Scientist: A histidine that carries a phosphoryl group sits at the site this nanobody covers on the phosphocarrier protein HPr.

The target sequence is: MLEESVTIINKLGLHARAAGKLVETTSRFSCDVTIEKDGRNVDGKSIMAMMMLAAGKGTDITIKTNGEDEEDAIKAIIALINERFGEDE

The starting nanobody is: QVQLVESGGGMVQPGGSLRLSCAASGFTSDDVLFSWVRRAPGKGPEWVSTIIDDGSFTSYADSVKGRFTISRDNAKNTLYLQMNSLKPEDTALYYCATISMIAGVVDYHWGQGTQVTVSS

With each chain numbered sequentially, not by an antibody scheme, how do the two meet?

Colleague: The structures and the scores behind every outcome are computed, not measured. The nanobody's D31, in CDR1, hydrogen-bonds to HPr's H15 and R17 backbone and forms a salt bridge with that arginine. In CDR2, F57 lies against the target's helical G20, V23 and I47. The binder's L33, W47 and CDR3 together cover HPr's I47, M48, M51 and M52. Each variant is compared with the template, the best design so far, and all mutations are in the nanobody.

Scientist: What happens with D31→F/I52→N/G104→E, one mutation in each CDR?

Colleague: It is far inferior by the score, and no reliable complex is predicted. Phenylalanine cannot reproduce the aspartate's salt bridge, and asparagine puts a polar group where I52 rests on HPr's A16 and R17. Either could matter, as could the new charge at 104.

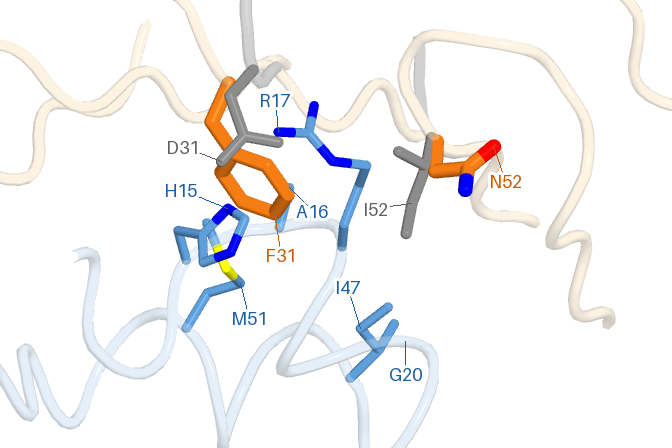
D31→F/I52→N is laid onto the earlier pose near target H15, A16 and R17, with old side chains gray, new ones orange and target residues blue. Each close-up shows one of several predicted models, with close polar atoms joined by dashes; the description keeps to bonds found in a majority of the models.

Scientist: And S56→K/G104→I?

Colleague: This also scores far below the template, with no trustworthy placement. S56 in CDR2 only grazes HPr's R17, and G104 in CDR3 its A54. Lysine might repel the arginine, or isoleucine might strain a loop that needs glycine's flexibility.

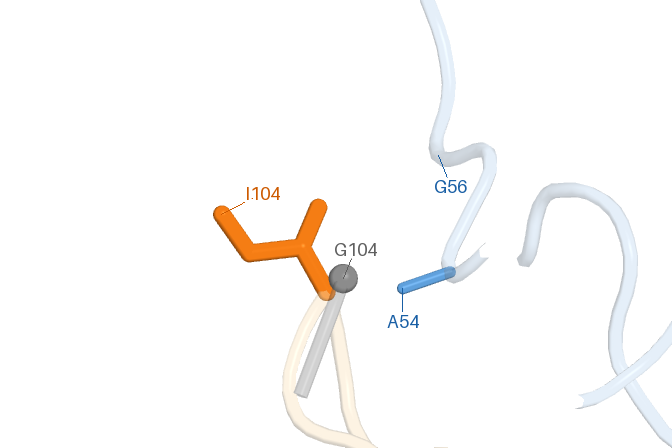
G104→I is shown beside target A54 and G56.

Scientist: How does S35→E/F57→Y/I99→L fare?

Colleague: It comes out about level, so the template stays. Glutamate in CDR1 makes fuller contact with HPr's M48, tyrosine trades the target's G20 for E24, and leucine in CDR3 adds its M52. Each may be harmless, or gains and losses may cancel.

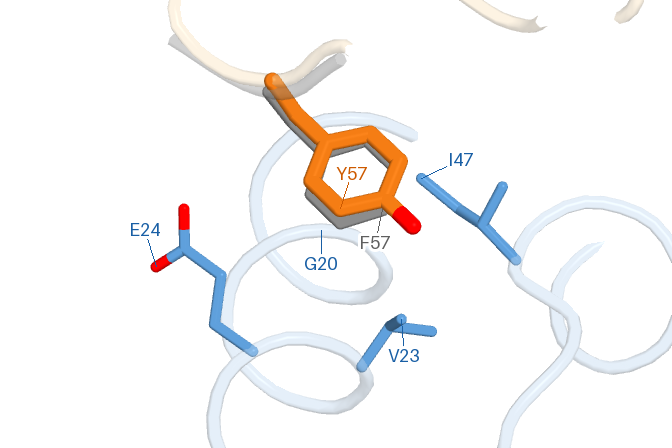
F57→Y is shown with target G20, V23, E24 and I47.

Scientist: What about I99→M alone?

Colleague: That is superior by the score and becomes the template. Methionine keeps the isoleucine's contacts with HPr's M48 and M51 and also reaches M52. A flexible, unbranched side chain plausibly settles well among those methionines. Leucine reaches the same three, but its companion mutations prevent a direct comparison.

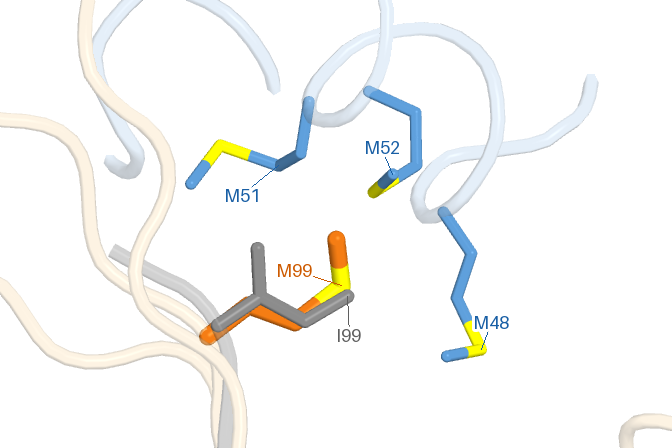
I99→M appears among target M48, M51 and M52.

Scientist: On that template, what does S35→Q/D54→G/F57→N do?

Colleague: The score rates it far inferior. In CDR2, glycine gives up the salt bridge that D54 makes with HPr's R17 in this template, while asparagine merely brushes the target's G20 where phenylalanine covers a broad patch. The binder's D31 loses its salt bridge too, and position 35 changes little. Both charge pairing and nonpolar contact suffer, so the blame cannot be assigned.

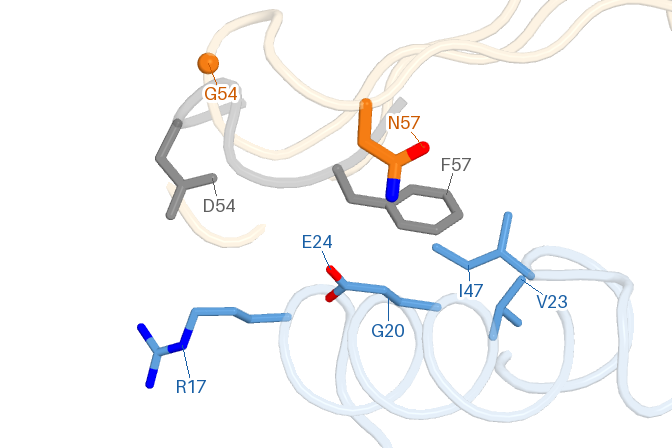
D54→G/F57→N is shown with target R17, G20, V23, E24 and I47.

Scientist: What comes of T28→D?

Colleague: The score is essentially unchanged, and the template keeps threonine. Neither side chain at this CDR1 position makes lasting contact with HPr.

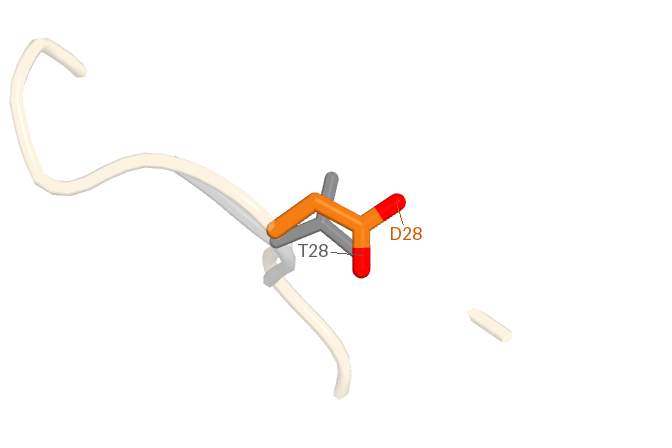
T28→D is shown with no target residue near enough to draw.

Scientist: And F57→K?

Colleague: Far inferior by the score, with no dependable pose. The ring spans HPr's G20, V23, E24 and I47. Lysine could in principle pair with that glutamate, but a thin, charged chain probably makes a poor cover for a mostly nonpolar patch.

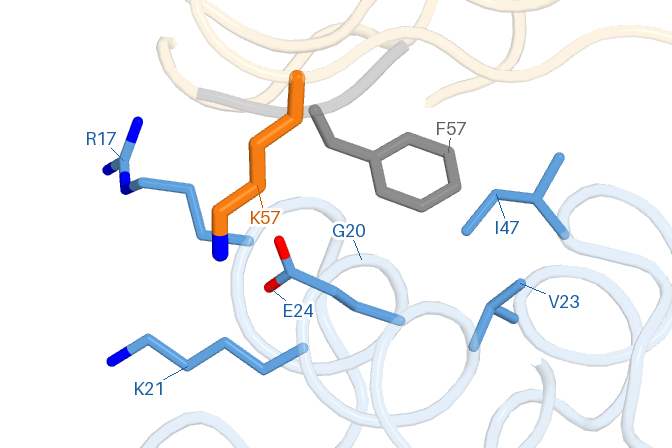
F57→K is laid onto the earlier pose near target G20, V23, E24 and I47.

Scientist: How about F57→H/S100→M?

Colleague: It is inferior by the score, though less drastically. Histidine retains HPr's V23 and I47 but loses G20 and E24, and the binder's I52 shifts from the target's A16 toward I47. Position 100 in CDR3 only skims HPr's M51 either way. The smaller, more polar ring is a likely cause, but it isn't tested alone.

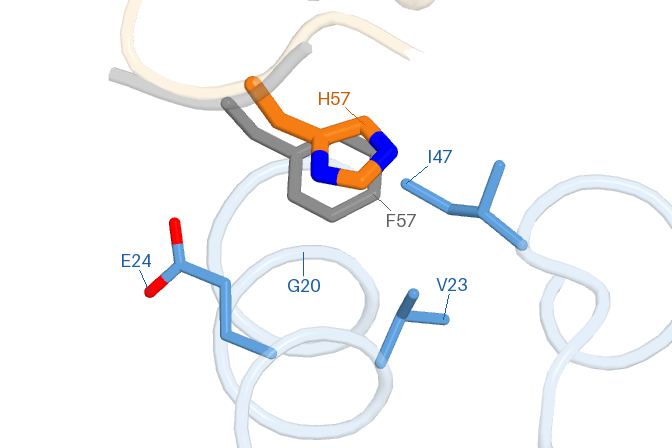
F57→H is drawn beside target G20, V23, E24 and I47.

Scientist: What does L33→P give?

Colleague: A far inferior score, and the nanobody cannot be placed with confidence. L33 in CDR1 presses against HPr's I47 and M51. Proline has less reach and restricts the backbone, so it may disturb both that contact and the loop.

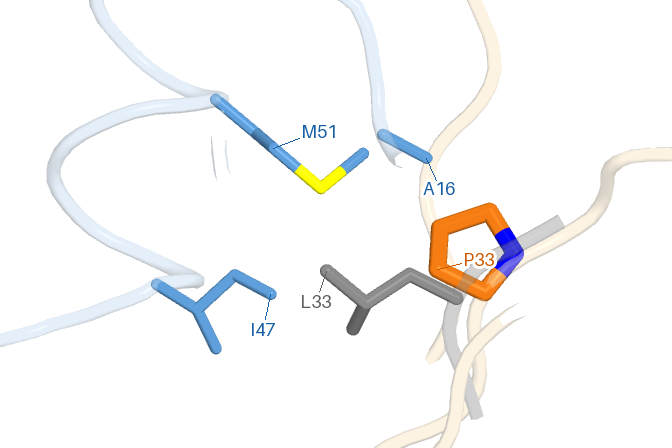
L33→P is shown near target A16, I47 and M51.

Scientist: And F34→Y/S100→K?

Colleague: This variant is superior by the score, and both mutations carry forward. Position 34 in CDR1 has no steady contact with HPr before or after, and position 100 still only skims the target's M51. Elsewhere, the binder's D30 gains a salt bridge with HPr's R17, while its D31 loses a hydrogen bond to the target's A16 backbone. The benefit may be indirect, since the mutated residues' own contacts don't explain it.

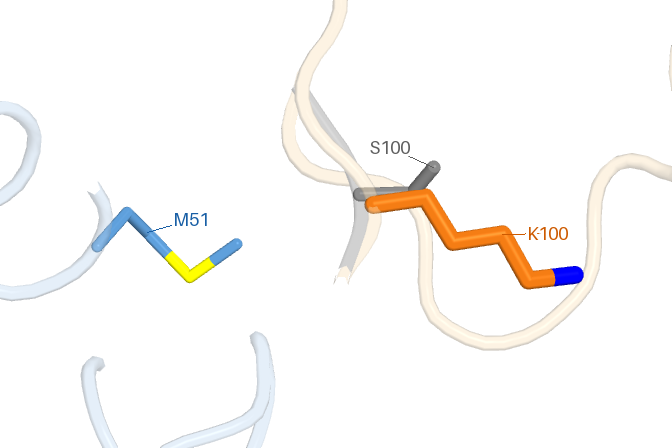
S100→K is shown beside target M51.

Scientist: Where does L33→F/I52→W land?

Colleague: Far below the template by the score, without a convincing complex. L33 already meets HPr's I47 and M51, and I52 its A16 and R17. Bulky rings may overcrowd one or both of these spots.

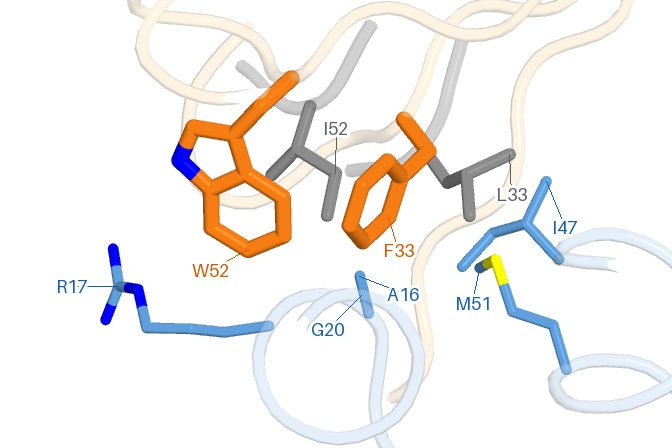
L33→F/I52→W appears with target A16, R17, I47 and M51.

Scientist: What about V106→L, in CDR3?

Colleague: It roughly ties, so valine stays. Leucine keeps HPr's M52 and exchanges its A54 for M51, apparently an even trade of nonpolar contacts.

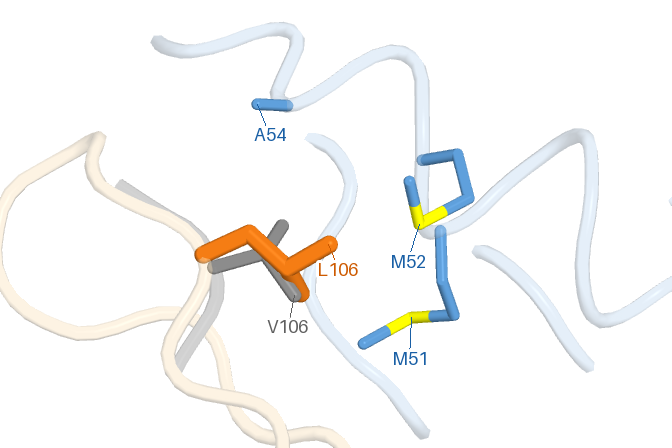
V106→L is shown with target M51, M52 and A54.

Scientist: And T50→V/I52→E/G104→A?

Colleague: By the score it is far inferior, and its placement is uncertain. T50 in CDR2 touches HPr's I47, and valine is similar in size. Glutamate at 52 might seem a match for the target's R17, but it replaces nonpolar packing there and could bury a charge. The loss of G104 is another suspect.

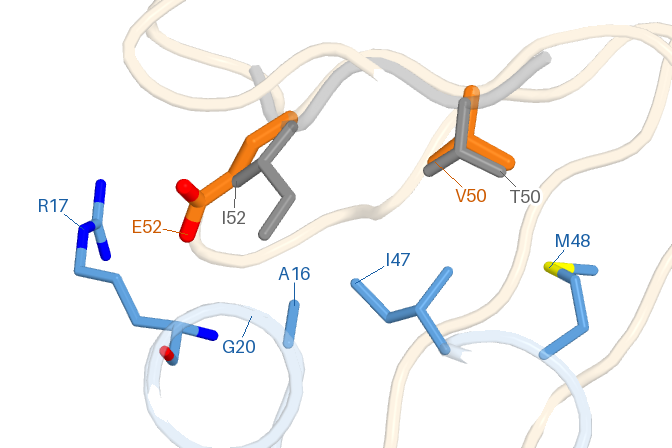
T50→V/I52→E is drawn near target A16, R17, I47 and M48.

Scientist: How does F57→T do?

Colleague: It proves far inferior by the score. Threonine gains a hydrogen bond to HPr's E24 and keeps I47, but leaves G20 and V23, and the binder's D31 loses its salt bridge. The new polar contact apparently cannot replace the ring.

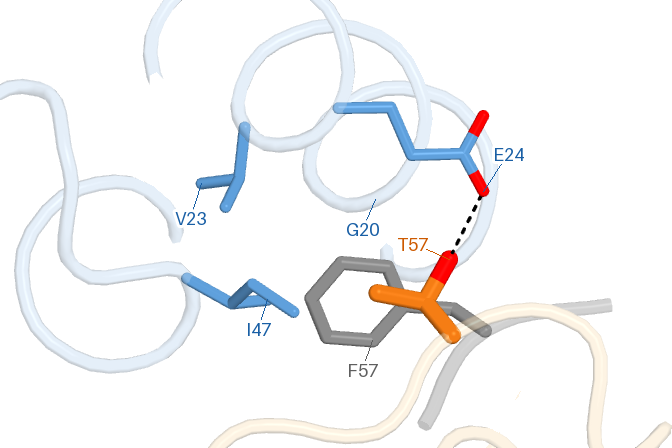
F57→T is shown against target G20, V23, E24 and I47.

Scientist: And F57→S?

Colleague: Again the score is far inferior. Serine makes no lasting contact with HPr. The binder's D31 loses its salt bridge, and its S35 and V37 come away from the target's M48. That suggests phenylalanine helps seat the whole nanobody.

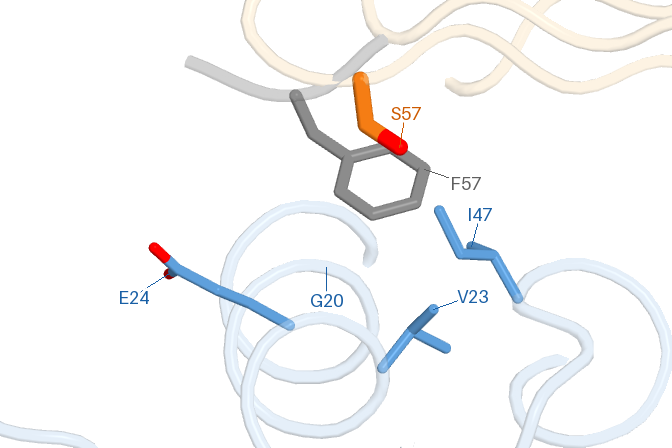
F57→S appears beside target G20, V23, E24 and I47.

Scientist: What happens with V32→Y/T50→F/M101→D?

Colleague: It falls far short of the template's score and yields no reliable pose. M101 in CDR3 rests on HPr's H15 and A54, where aspartate would be shorter and charged. The new rings could also crowd the target's A16, which V32 grazes, and its I47, which T50 touches. These effects can't be separated.

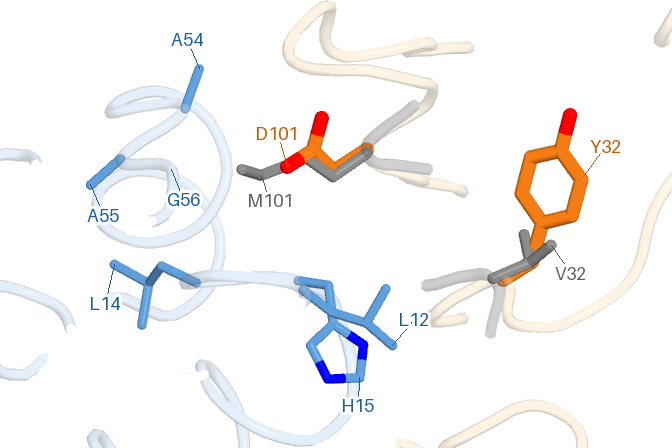
V32→Y/M101→D is shown near target L14, H15 and A54.

Scientist: What about L33→Y?

Colleague: Far inferior by the score, with no credible complex. Here a ring at 33 is enough by itself to cause the drop. Together with the proline and phenylalanine variants, this suggests that the space against HPr's I47 and M51 suits leucine's size and shape.

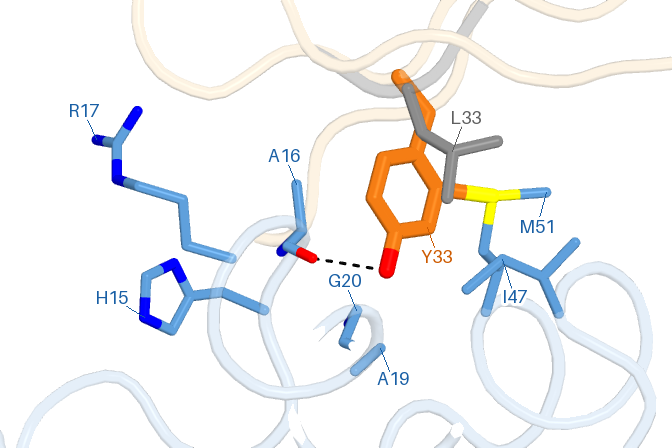
L33→Y is drawn with target A16, I47 and M51.

Scientist: And T28→D/V106→L/Y108→Q?

Colleague: The score finds it superior, and it becomes the template. D28 still makes no steady contact, and L106 again trades HPr's A54 for M51. In CDR3, Y108 lies on the target's M48 and M52, whereas glutamine only brushes M52. Meanwhile, the binder's D53 and D54 gain salt bridges with HPr's R17. T28→D and V106→L each make little difference alone, which points to Y108→Q or the combination, perhaps through a small shift in seating.

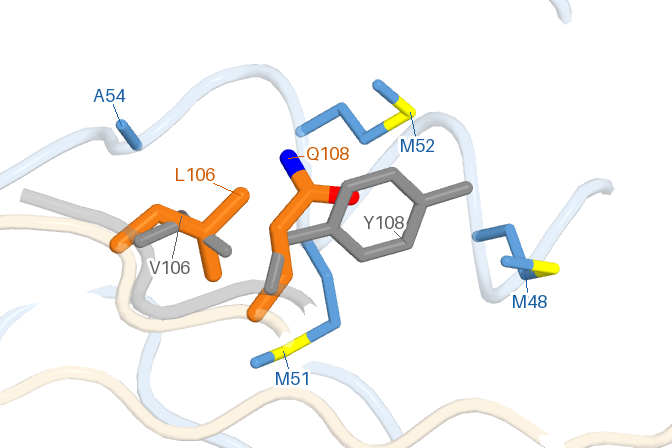
V106→L/Y108→Q is shown with target M48, M51, M52 and A54.

Scientist: Which design is best overall?

Colleague: That one, carrying T28→D/F34→Y/I99→M/S100→K/V106→L/Y108→Q. It is far superior to the start by the score, and its interface is predicted with confidence.

Its sequence is: QVQLVESGGGMVQPGGSLRLSCAASGFDSDDVLYSWVRRAPGKGPEWVSTIIDDGSFTSYADSVKGRFTISRDNAKNTLYLQMNSLKPEDTALYYCATMKMIAGVLDQHWGQGTQVTVSS

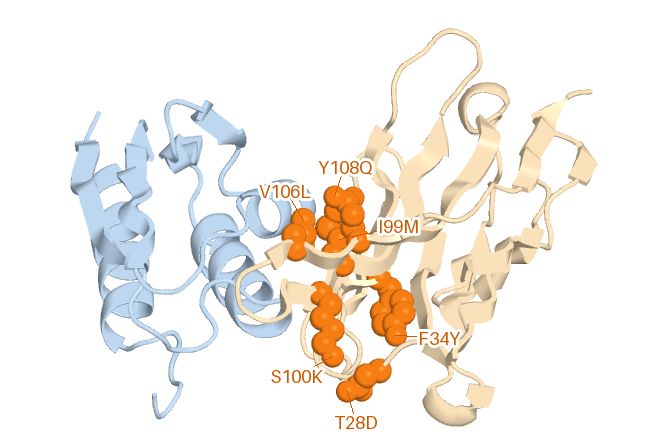
The whole final complex shows HPr in pale blue and the nanobody in pale orange, with side chains that differ from the start as orange spheres.

Scientist: So what does this target want from a binder?

Colleague: The predictions favor acidic side chains around HPr's R17, supplied by the binder's D30, D31, D53 and D54, with D31 also hydrogen-bonding to the target's H15. They favor a fitted nonpolar surface alongside: phenylalanine at 57 over HPr's G20, V23 and I47, leucine at 33 against its I47 and M51, and methionine at 99 among its M48, M51 and M52. The binder's W47, T50, I52, M101 and L106 extend that surface, and tyrosine may be tolerable at 57.

For predicted binding, avoid small polar residues or lysine at 57, and proline or aromatic rings at 33. Variants that alter the binder's D31, T50, I52, D54, M101 or G104 also score poorly, but always carry other mutations, so the caution at those positions is less certain.